Researcher: The target is a DUF192 domain-containing protein from Alcaligenaceae.

Target sequence: MALVLCLAPLTSHAQAMLLPTAQLKIGTHTIQAEVAATDASRSYGLMNRASLPANHGMLFVFDNVGMPCFWMKNTPLPLSIAFMDTSGRIVNIADMQPHSLDTHCPAGPITYALEMEQGWFKHHQVKAGSVVTNLP

Starting binder sequence: MEIVLTYEEYKALLKFILKNFPKDSAEYRNAKKMAKNLRKLIKKIGEDNVEELKKYRFYIIGPL

Co-folded model of the target and the binder:
Amino acid sequence: MALVLCLAPLTSHAQAMLLPTAQLKIGTHTIQAEVAATDASRSYGLMNRASLPANHGMLFVFDNVGMPCFWMKNTPLPLSIAFMDTSGRIVNIADMQPHSLDTHCPAGPITYALEMEQGWFKHHQVKAGSVVTNLP
Amino acid sequence: MEIVLTYEEYKALLKFILKNFPKDSAEYRNAKKMAKNLRKLIKKIGEDNVEELKKYRFYIIGPL
Repeated sequence: MALVLCLAPLTSHAQAMLLPTAQLKIGTHTIQAEVAATDASRSYGLMNRASLPANHGMLFVFDNVGMPCFWMKNTPLPLSIAFMDTSGRIVNIADMQPHSLDTHCPAGPITYALEMEQGWFKHHQVKAGSVVTNLP
Repeated sequence: MEIVLTYEEYKALLKFILKNFPKDSAEYRNAKKMAKNLRKLIKKIGEDNVEELKKYRFYIIGPL
């Protein structure tokens, strides 16, 4: 009689796993970022996410210095992406349209990318040349 | 899906898409933007420094 009930909770539990988080700093501003450092987590990104808490984002960490291009497939939040070199210096920032298949690429080689709600960077006066610290 | 390419593989993929995909497709439009971005990078670093591109990896995250 109880066997069917046990299976349903186990399935739900497996779906609830979370990415590690990091606290990042840009000048006086503090960000909480989920860290996507694997192929699977980077590929999934913020897909199907309806909202983010204030000052929260996703930090993409790449194994190699390179030129990753991103898109907003199945991503309903309007986001901006900041591409950063190995030192944490922002190379360029792009605003991305929800659900768009248009790609957004860094203007030069990078190791990190940070996604925030669209407008966050502009509101906090963060632009190309700004330095993000406490990166993993 | 994440695909990680060398510089030569990236160039070959962009060439293939630009030759074989419909010009009104998302794939063609994105490949054209990626090729333009790559040409800008080469212009910035200089033709004499193209060997540095062999050190980089080119990621395509999601369907092209």

Modeller: All structures and binding effects here are computed predictions, not measurements.

Researcher: The first trial is N30Y/P63D, that is, N30->Y/P63->D. The binder's helical N30 hydrogen-bonds to the backbone of target L101 and T103, while its loop residue P63 rests on target W71 and K73. Would these mutations strengthen the grip?

Modeller: No, the predicted grip weakens, and no reliable pose emerges. Losing the hydrogen bonds or the proline's packing could each be responsible. The starting design remains the parent sequence.

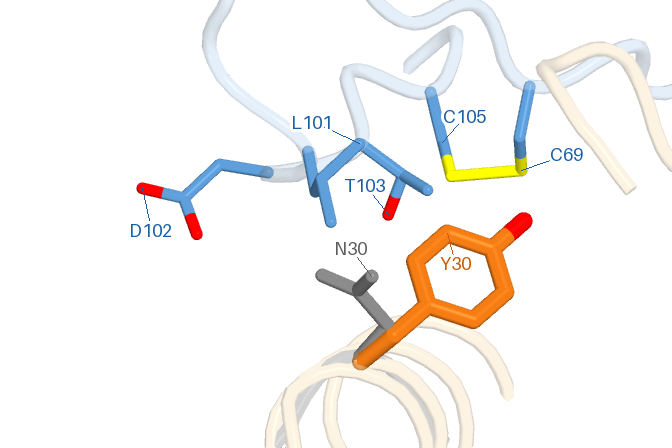
N30->Y overlaid on the parent's pose near target L101, D102 and T103, with the old side chain gray, the new one orange and target residues blue. The close-ups each come from a single predicted structure, whose polar contacts are dashed; the text counts only contacts that most of the models share.

Researcher: In the binder's second strand, Y59 touches target F62 and P68 and hydrogen-bonds to target N64, while I61 meets target F62 and F70. Which direction does binding move with Y59->F/I61->Y?

Modeller: Predicted binding stays about flat, so the parent sequence stands. F59 keeps the packing and Y61 shifts to target W71, but hydrogen bonds to target S43, N64, C69 and W71 disappear. The new aromatic contact may offset those losses.

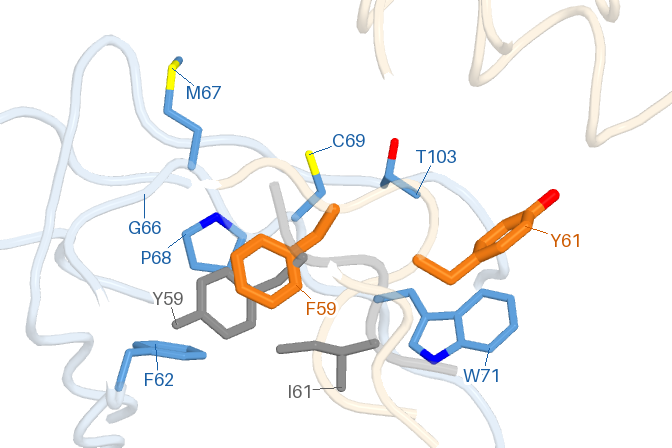
Y59->F/I61->Y beside target F62, P68, C69 and W71.

Researcher: The binder's loop residue Y56 lies against target V65 and P109. Is binding preserved when it changes along with Y59, in Y56->M/Y59->N?

Modeller: Yes, essentially preserved in the prediction, though the pair is not adopted. Both replacements keep their predecessors' packing partners, and N59 retains the backbone bond to target C69. Position 59 apparently can manage without a ring.

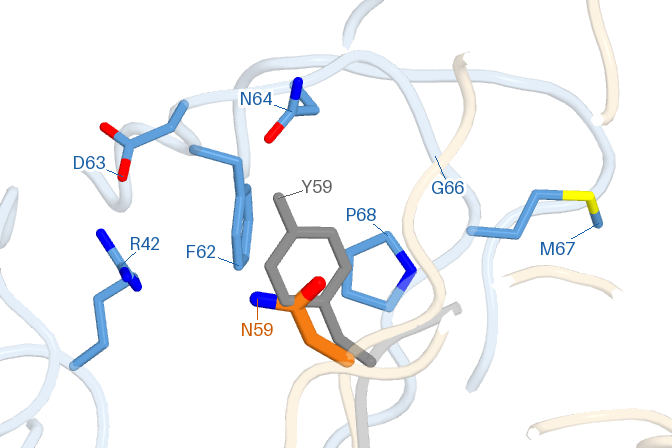
Y59->N near target F62, N64 and P68.

Researcher: K44, in the binder's second helix, has no steady contact with the target. Would K44->V tighten the grip?

Modeller: No, it weakens the modelled grip and is set aside. The pose becomes uncertain, and the contacts do not explain why.

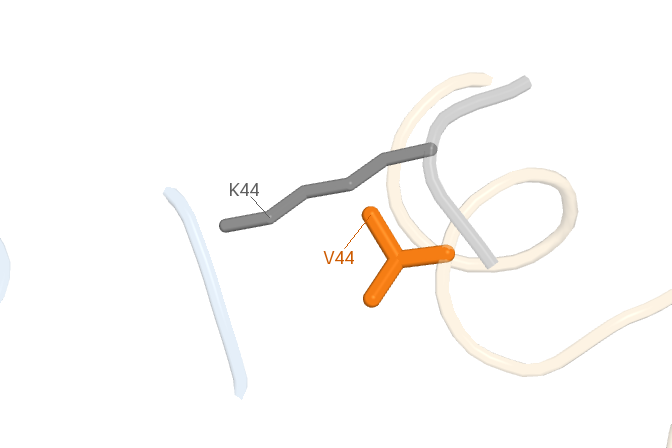
K44->V, with no target residue near enough to draw.

Researcher: On that helix, N37 hydrogen-bonds to the backbone of target P106. Which way does binding move with N37->A/K44->V?

Modeller: Upward in the prediction, and this becomes the parent sequence. A37 nestles against target M67 and C105, while V44 grazes target A107 and P109. Binder Y10 and L38 now reach target M67, and binder L41 reaches target G108. Since K44->V alone hurts, N37->A makes the difference in this background, perhaps because a small side chain lets the helix settle closer.

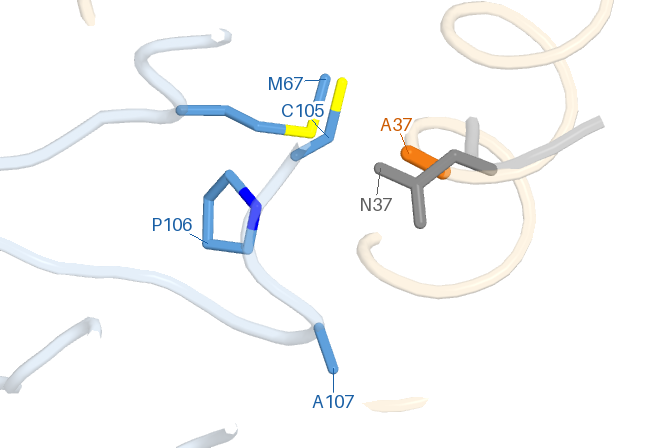
N37->A beside target M67, C105, P106 and A107.

Researcher: Binder I60 only brushes target C69, whereas I61 packs against target F62 and F70 and pairs with the backbone of target C69 and W71. Is binding preserved with I60->W/I61->V?

Modeller: No, predicted binding is greatly reduced, with no dependable pose. Tryptophan may crowd the paired strands, or valine may underfill the aromatic patch. Neither is kept.

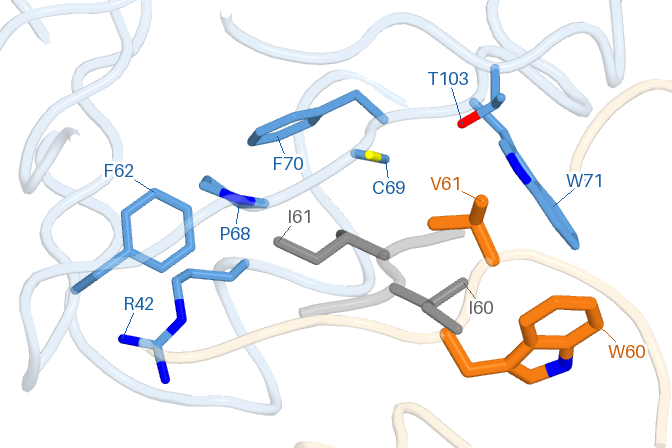
I60->W/I61->V overlaid on the parent's pose near target F62, C69, F70 and W71.

Researcher: Binder Y56 now covers target V65, G66 and P109. Would Y56->N strengthen binding?

Modeller: No, computed binding weakens sharply, and the mutation is dropped. The binder cannot be placed with confidence. A short polar side chain probably covers this nonpolar patch poorly, whereas the methionine tolerated earlier can still span it.

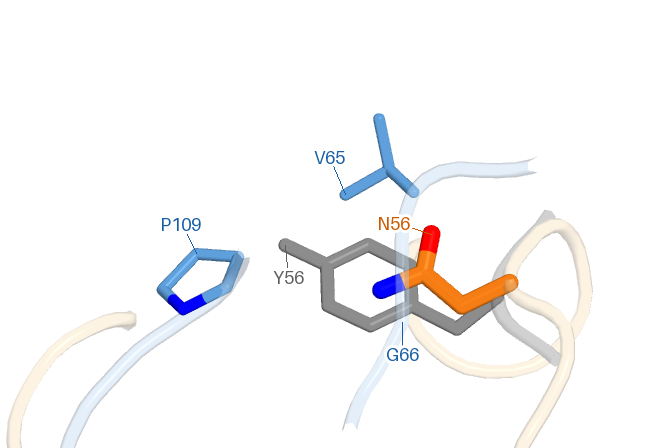
Y56->N overlaid on the parent's pose beside target V65, G66 and P109.

Researcher: Binder R57 leans on target N64 and pairs its backbone with target V65 and M67. Where does binding go if it changes with the lightly engaged I60, in R57->E/I60->Q?

Modeller: Downward, by prediction, so the parent sequence stays. No clear pose remains. The charge reversal could be costly, as could losing a strand-favoring isoleucine.

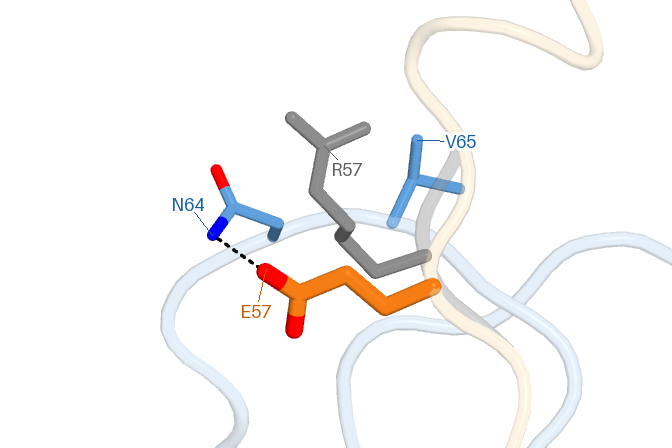
R57->E beside target N64 and V65.

Researcher: R57->N/G62->Y changes that arginine again, plus a strand glycine that skims target W71. Does binding hold up?

Modeller: No, it is predicted to fall steeply, leaving the pose unresolved, and the pair is discarded. Asparagine may support the strand poorly, or tyrosine may need more room than is available.

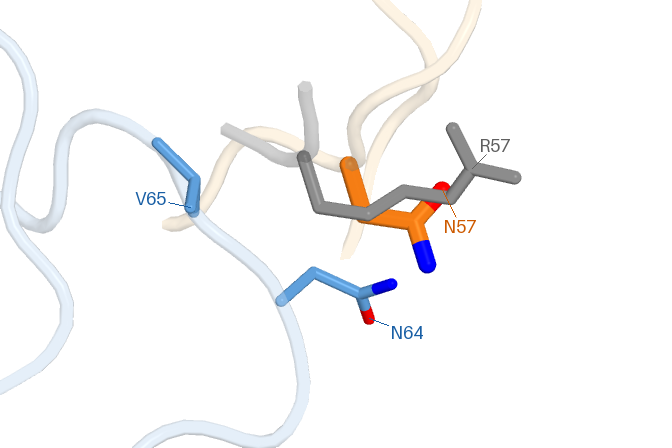
R57->N overlaid on the parent's pose near target N64 and V65.

Researcher: The binder's helical L41 contacts target M67, G108 and P109, and its terminal L64 just reaches target K73. Would L41->F/L64->Q strengthen the grip?

Modeller: Yes, predicted binding strengthens, giving a new parent sequence. F41 keeps leucine's partners and adds target G66, while Q64 makes no lasting contact. Binder I45 gains target P109, although binder Y10 and A37 ease away from target M67. A flat ring plausibly suits this glycine-rich surface, but the two mutations are not tested separately.

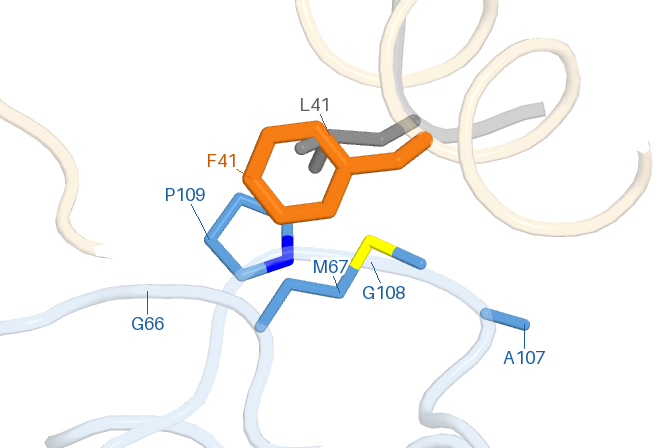
L41->F against target G66, M67, G108 and P109.

Researcher: Binder M1 lightly touches target S43, and Y56 still covers target V65, G66 and P109. Which direction does binding take with M1->T/Y56->L?

Modeller: Far downward in the model, with no trustworthy pose, so neither carries forward. Branched leucine may lack the reach of tyrosine or methionine, though M1->T could also contribute.

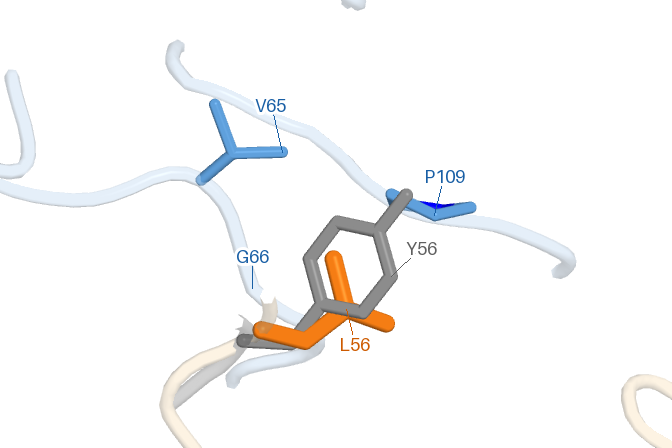
Y56->L near target V65, G66 and P109.

Researcher: Binder G62 makes only glancing contact with target S43 and W71. Is binding preserved with G62->H?

Modeller: No, modelled binding is reduced, and glycine stays. H62 packs against target W71 and binder Q64 reaches target M47, so the added contacts do not explain the loss. Together with the earlier tyrosine variant, this suggests that bulky rings fit poorly here.

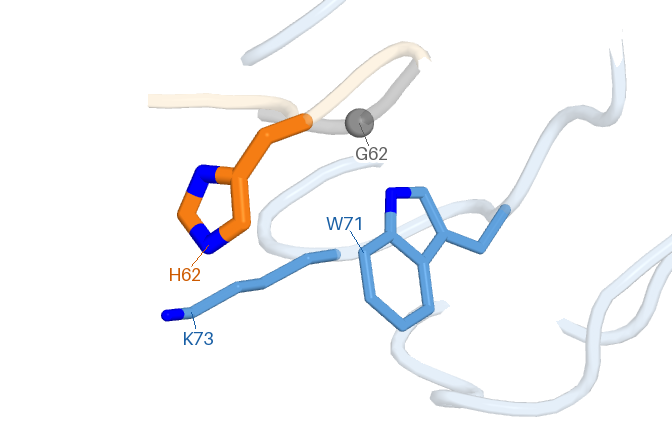
G62->H beside target W71 and K73.

Researcher: Binder F41 sits on target G66, M67, G108 and P109, with V44 at the fringe of target A107 through P109. Would F41->L/V44->E improve the grip?

Modeller: No, the predicted grip is much weaker, and the parent sequence is unchanged. There is no convincing pose. Removing the ring may cost packing, while glutamate may put a charge against a largely nonpolar loop.

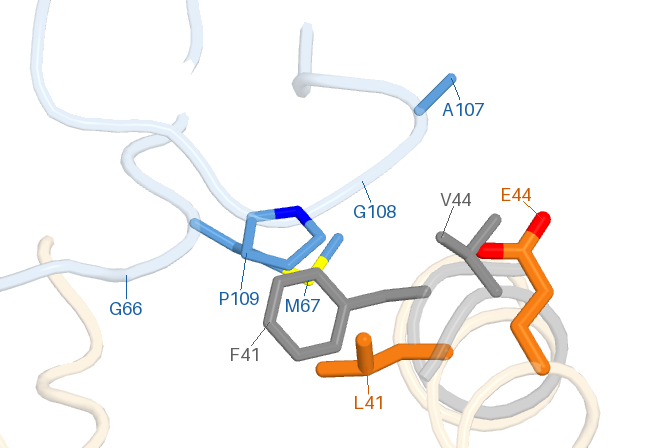
F41->L/V44->E near target G66, M67, A107, G108 and P109.

Researcher: Y10, in the binder's first helix, grazes target M67 and C69, and L38 in its second helix presses on that same methionine. Which way does Y10->R/L38->V move binding?

Modeller: Steeply downward in the prediction, without a settled pose, so the pair is left behind. Adding charge and shortening the leucine may disrupt the hydrophobic enclosure of target M67.

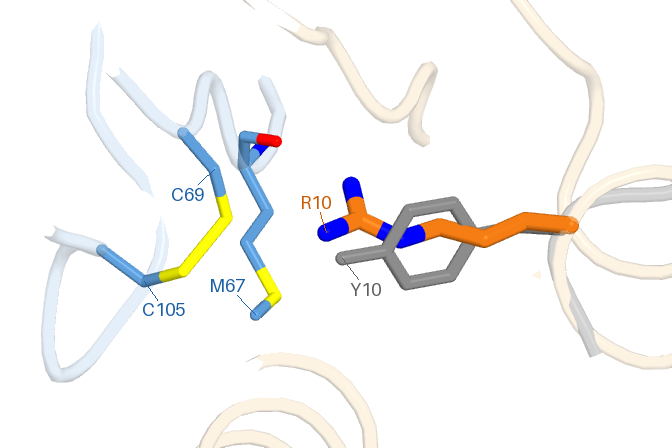
Y10->R overlaid on the parent's pose near target M67, C69 and C105.

Researcher: Binder P63 now rests against target M47, W71 and K73. Is binding preserved in the P63->Q variant?

Modeller: Preserved and improved, according to the prediction, and it becomes the parent sequence. Q63 hydrogen-bonds to the backbone of target R42 and forms a backbone-to-backbone bond with target W71. Unlike proline, glutamine has a backbone NH, which may extend the strand pairing. The earlier aspartate has one too, but it is charged and comes with N30->Y.

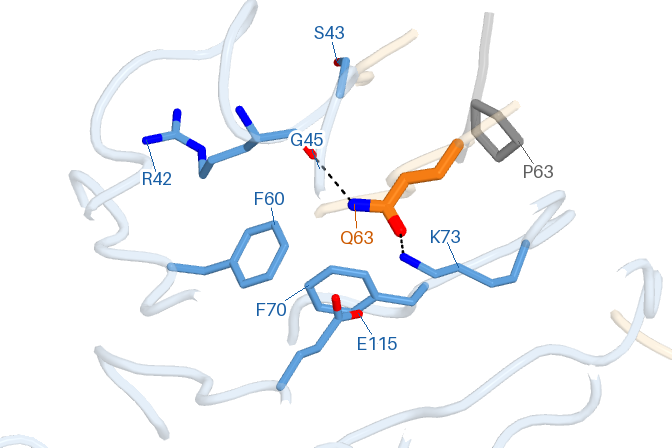
P63->Q among target R42, S43, F70 and K73.

Researcher: Binder Y10 now packs against target M67 again, while the binder's helical I42 has no regular target partner. Would Y10->F/I42->R strengthen binding?

Modeller: Yes, computed binding strengthens, and both mutations join the parent sequence. F10 keeps the contact with target M67, and binder R42 still has no steady partner. The contacts explain neither the gain nor which mutation supplies it.

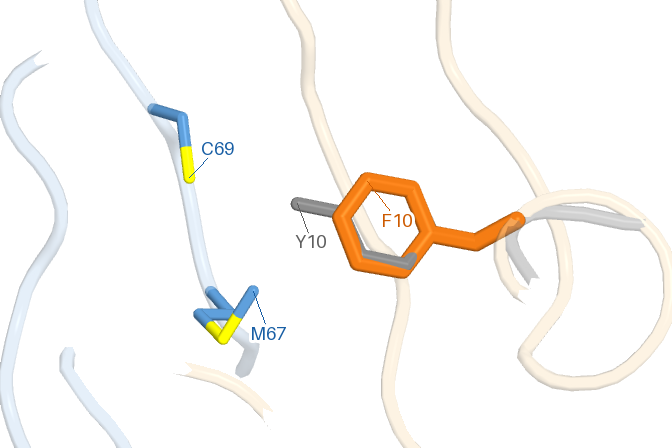
Y10->F beside target M67 and C69.

Researcher: E2, in the binder's first strand, forms a salt bridge with target R42, touches target D39 and makes a backbone hydrogen bond to target S43. Which direction does binding move with E2->D?

Modeller: Sharply downward in the model, so glutamate stays. D2 keeps the salt bridge but loses the bond to target S43, and its charge lies close to target D39. Repulsion may contribute, although E2 has a similar close approach in the starting design.

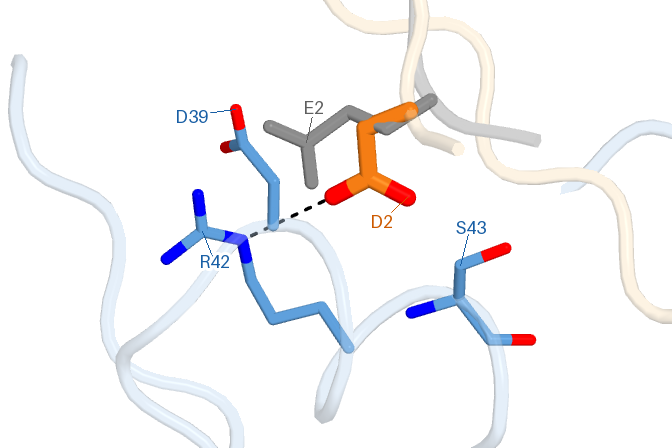
E2->D near target D39, R42 and S43.

Researcher: Which design is best overall?

Modeller: The one carrying Y10->F/N37->A/L41->F/I42->R/K44->V/P63->Q/L64->Q. Its predicted binding is far better than the starting design's, and its interface is modelled with confidence.

Final sequence: MEIVLTYEEFKALLKFILKNFPKDSAEYRNAKKMAKALRKFRKVIGEDNVEELKKYRFYIIGQQ

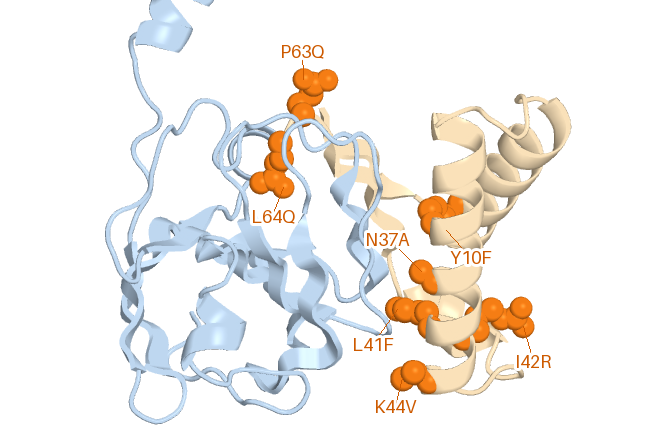
The final complex, with the target pale blue, the binder pale orange and side chains that differ from the start as orange spheres.

Researcher: What does this target want from a binder?

Modeller: The predictions favor a strand whose backbone at binder positions 57, 59 and 61 pairs with the target from V65 to W71, with I61 covering target F62 and F70. Position 59 tolerates some variety, while position 56 suits tyrosine or perhaps methionine.

They also favor hydrophobic binder residues F10, L38, F41 and F58 around target M67, with a small alanine at 37 against target C105. Polar contacts flank this core: binder E2 pairs with target R42, binder R29 and K33 with target D102, and binder N30 with target L101 and T103. Glutamine is preferred to proline at 63, although in the final model the tail's contacts come from binder Q64, which packs against target F60, F70 and K73 and hydrogen-bonds to target N74 and E115.

The predictions argue against aspartate at binder position 2, asparagine at 56, histidine at 62, and valine at 44 without alanine at 37. Less certainly, because the evidence comes from paired mutations, they discourage bulky rings at 30 and 60, replacing R57, and placing arginine at 10 or glutamate at 44 beside the hydrophobic patch.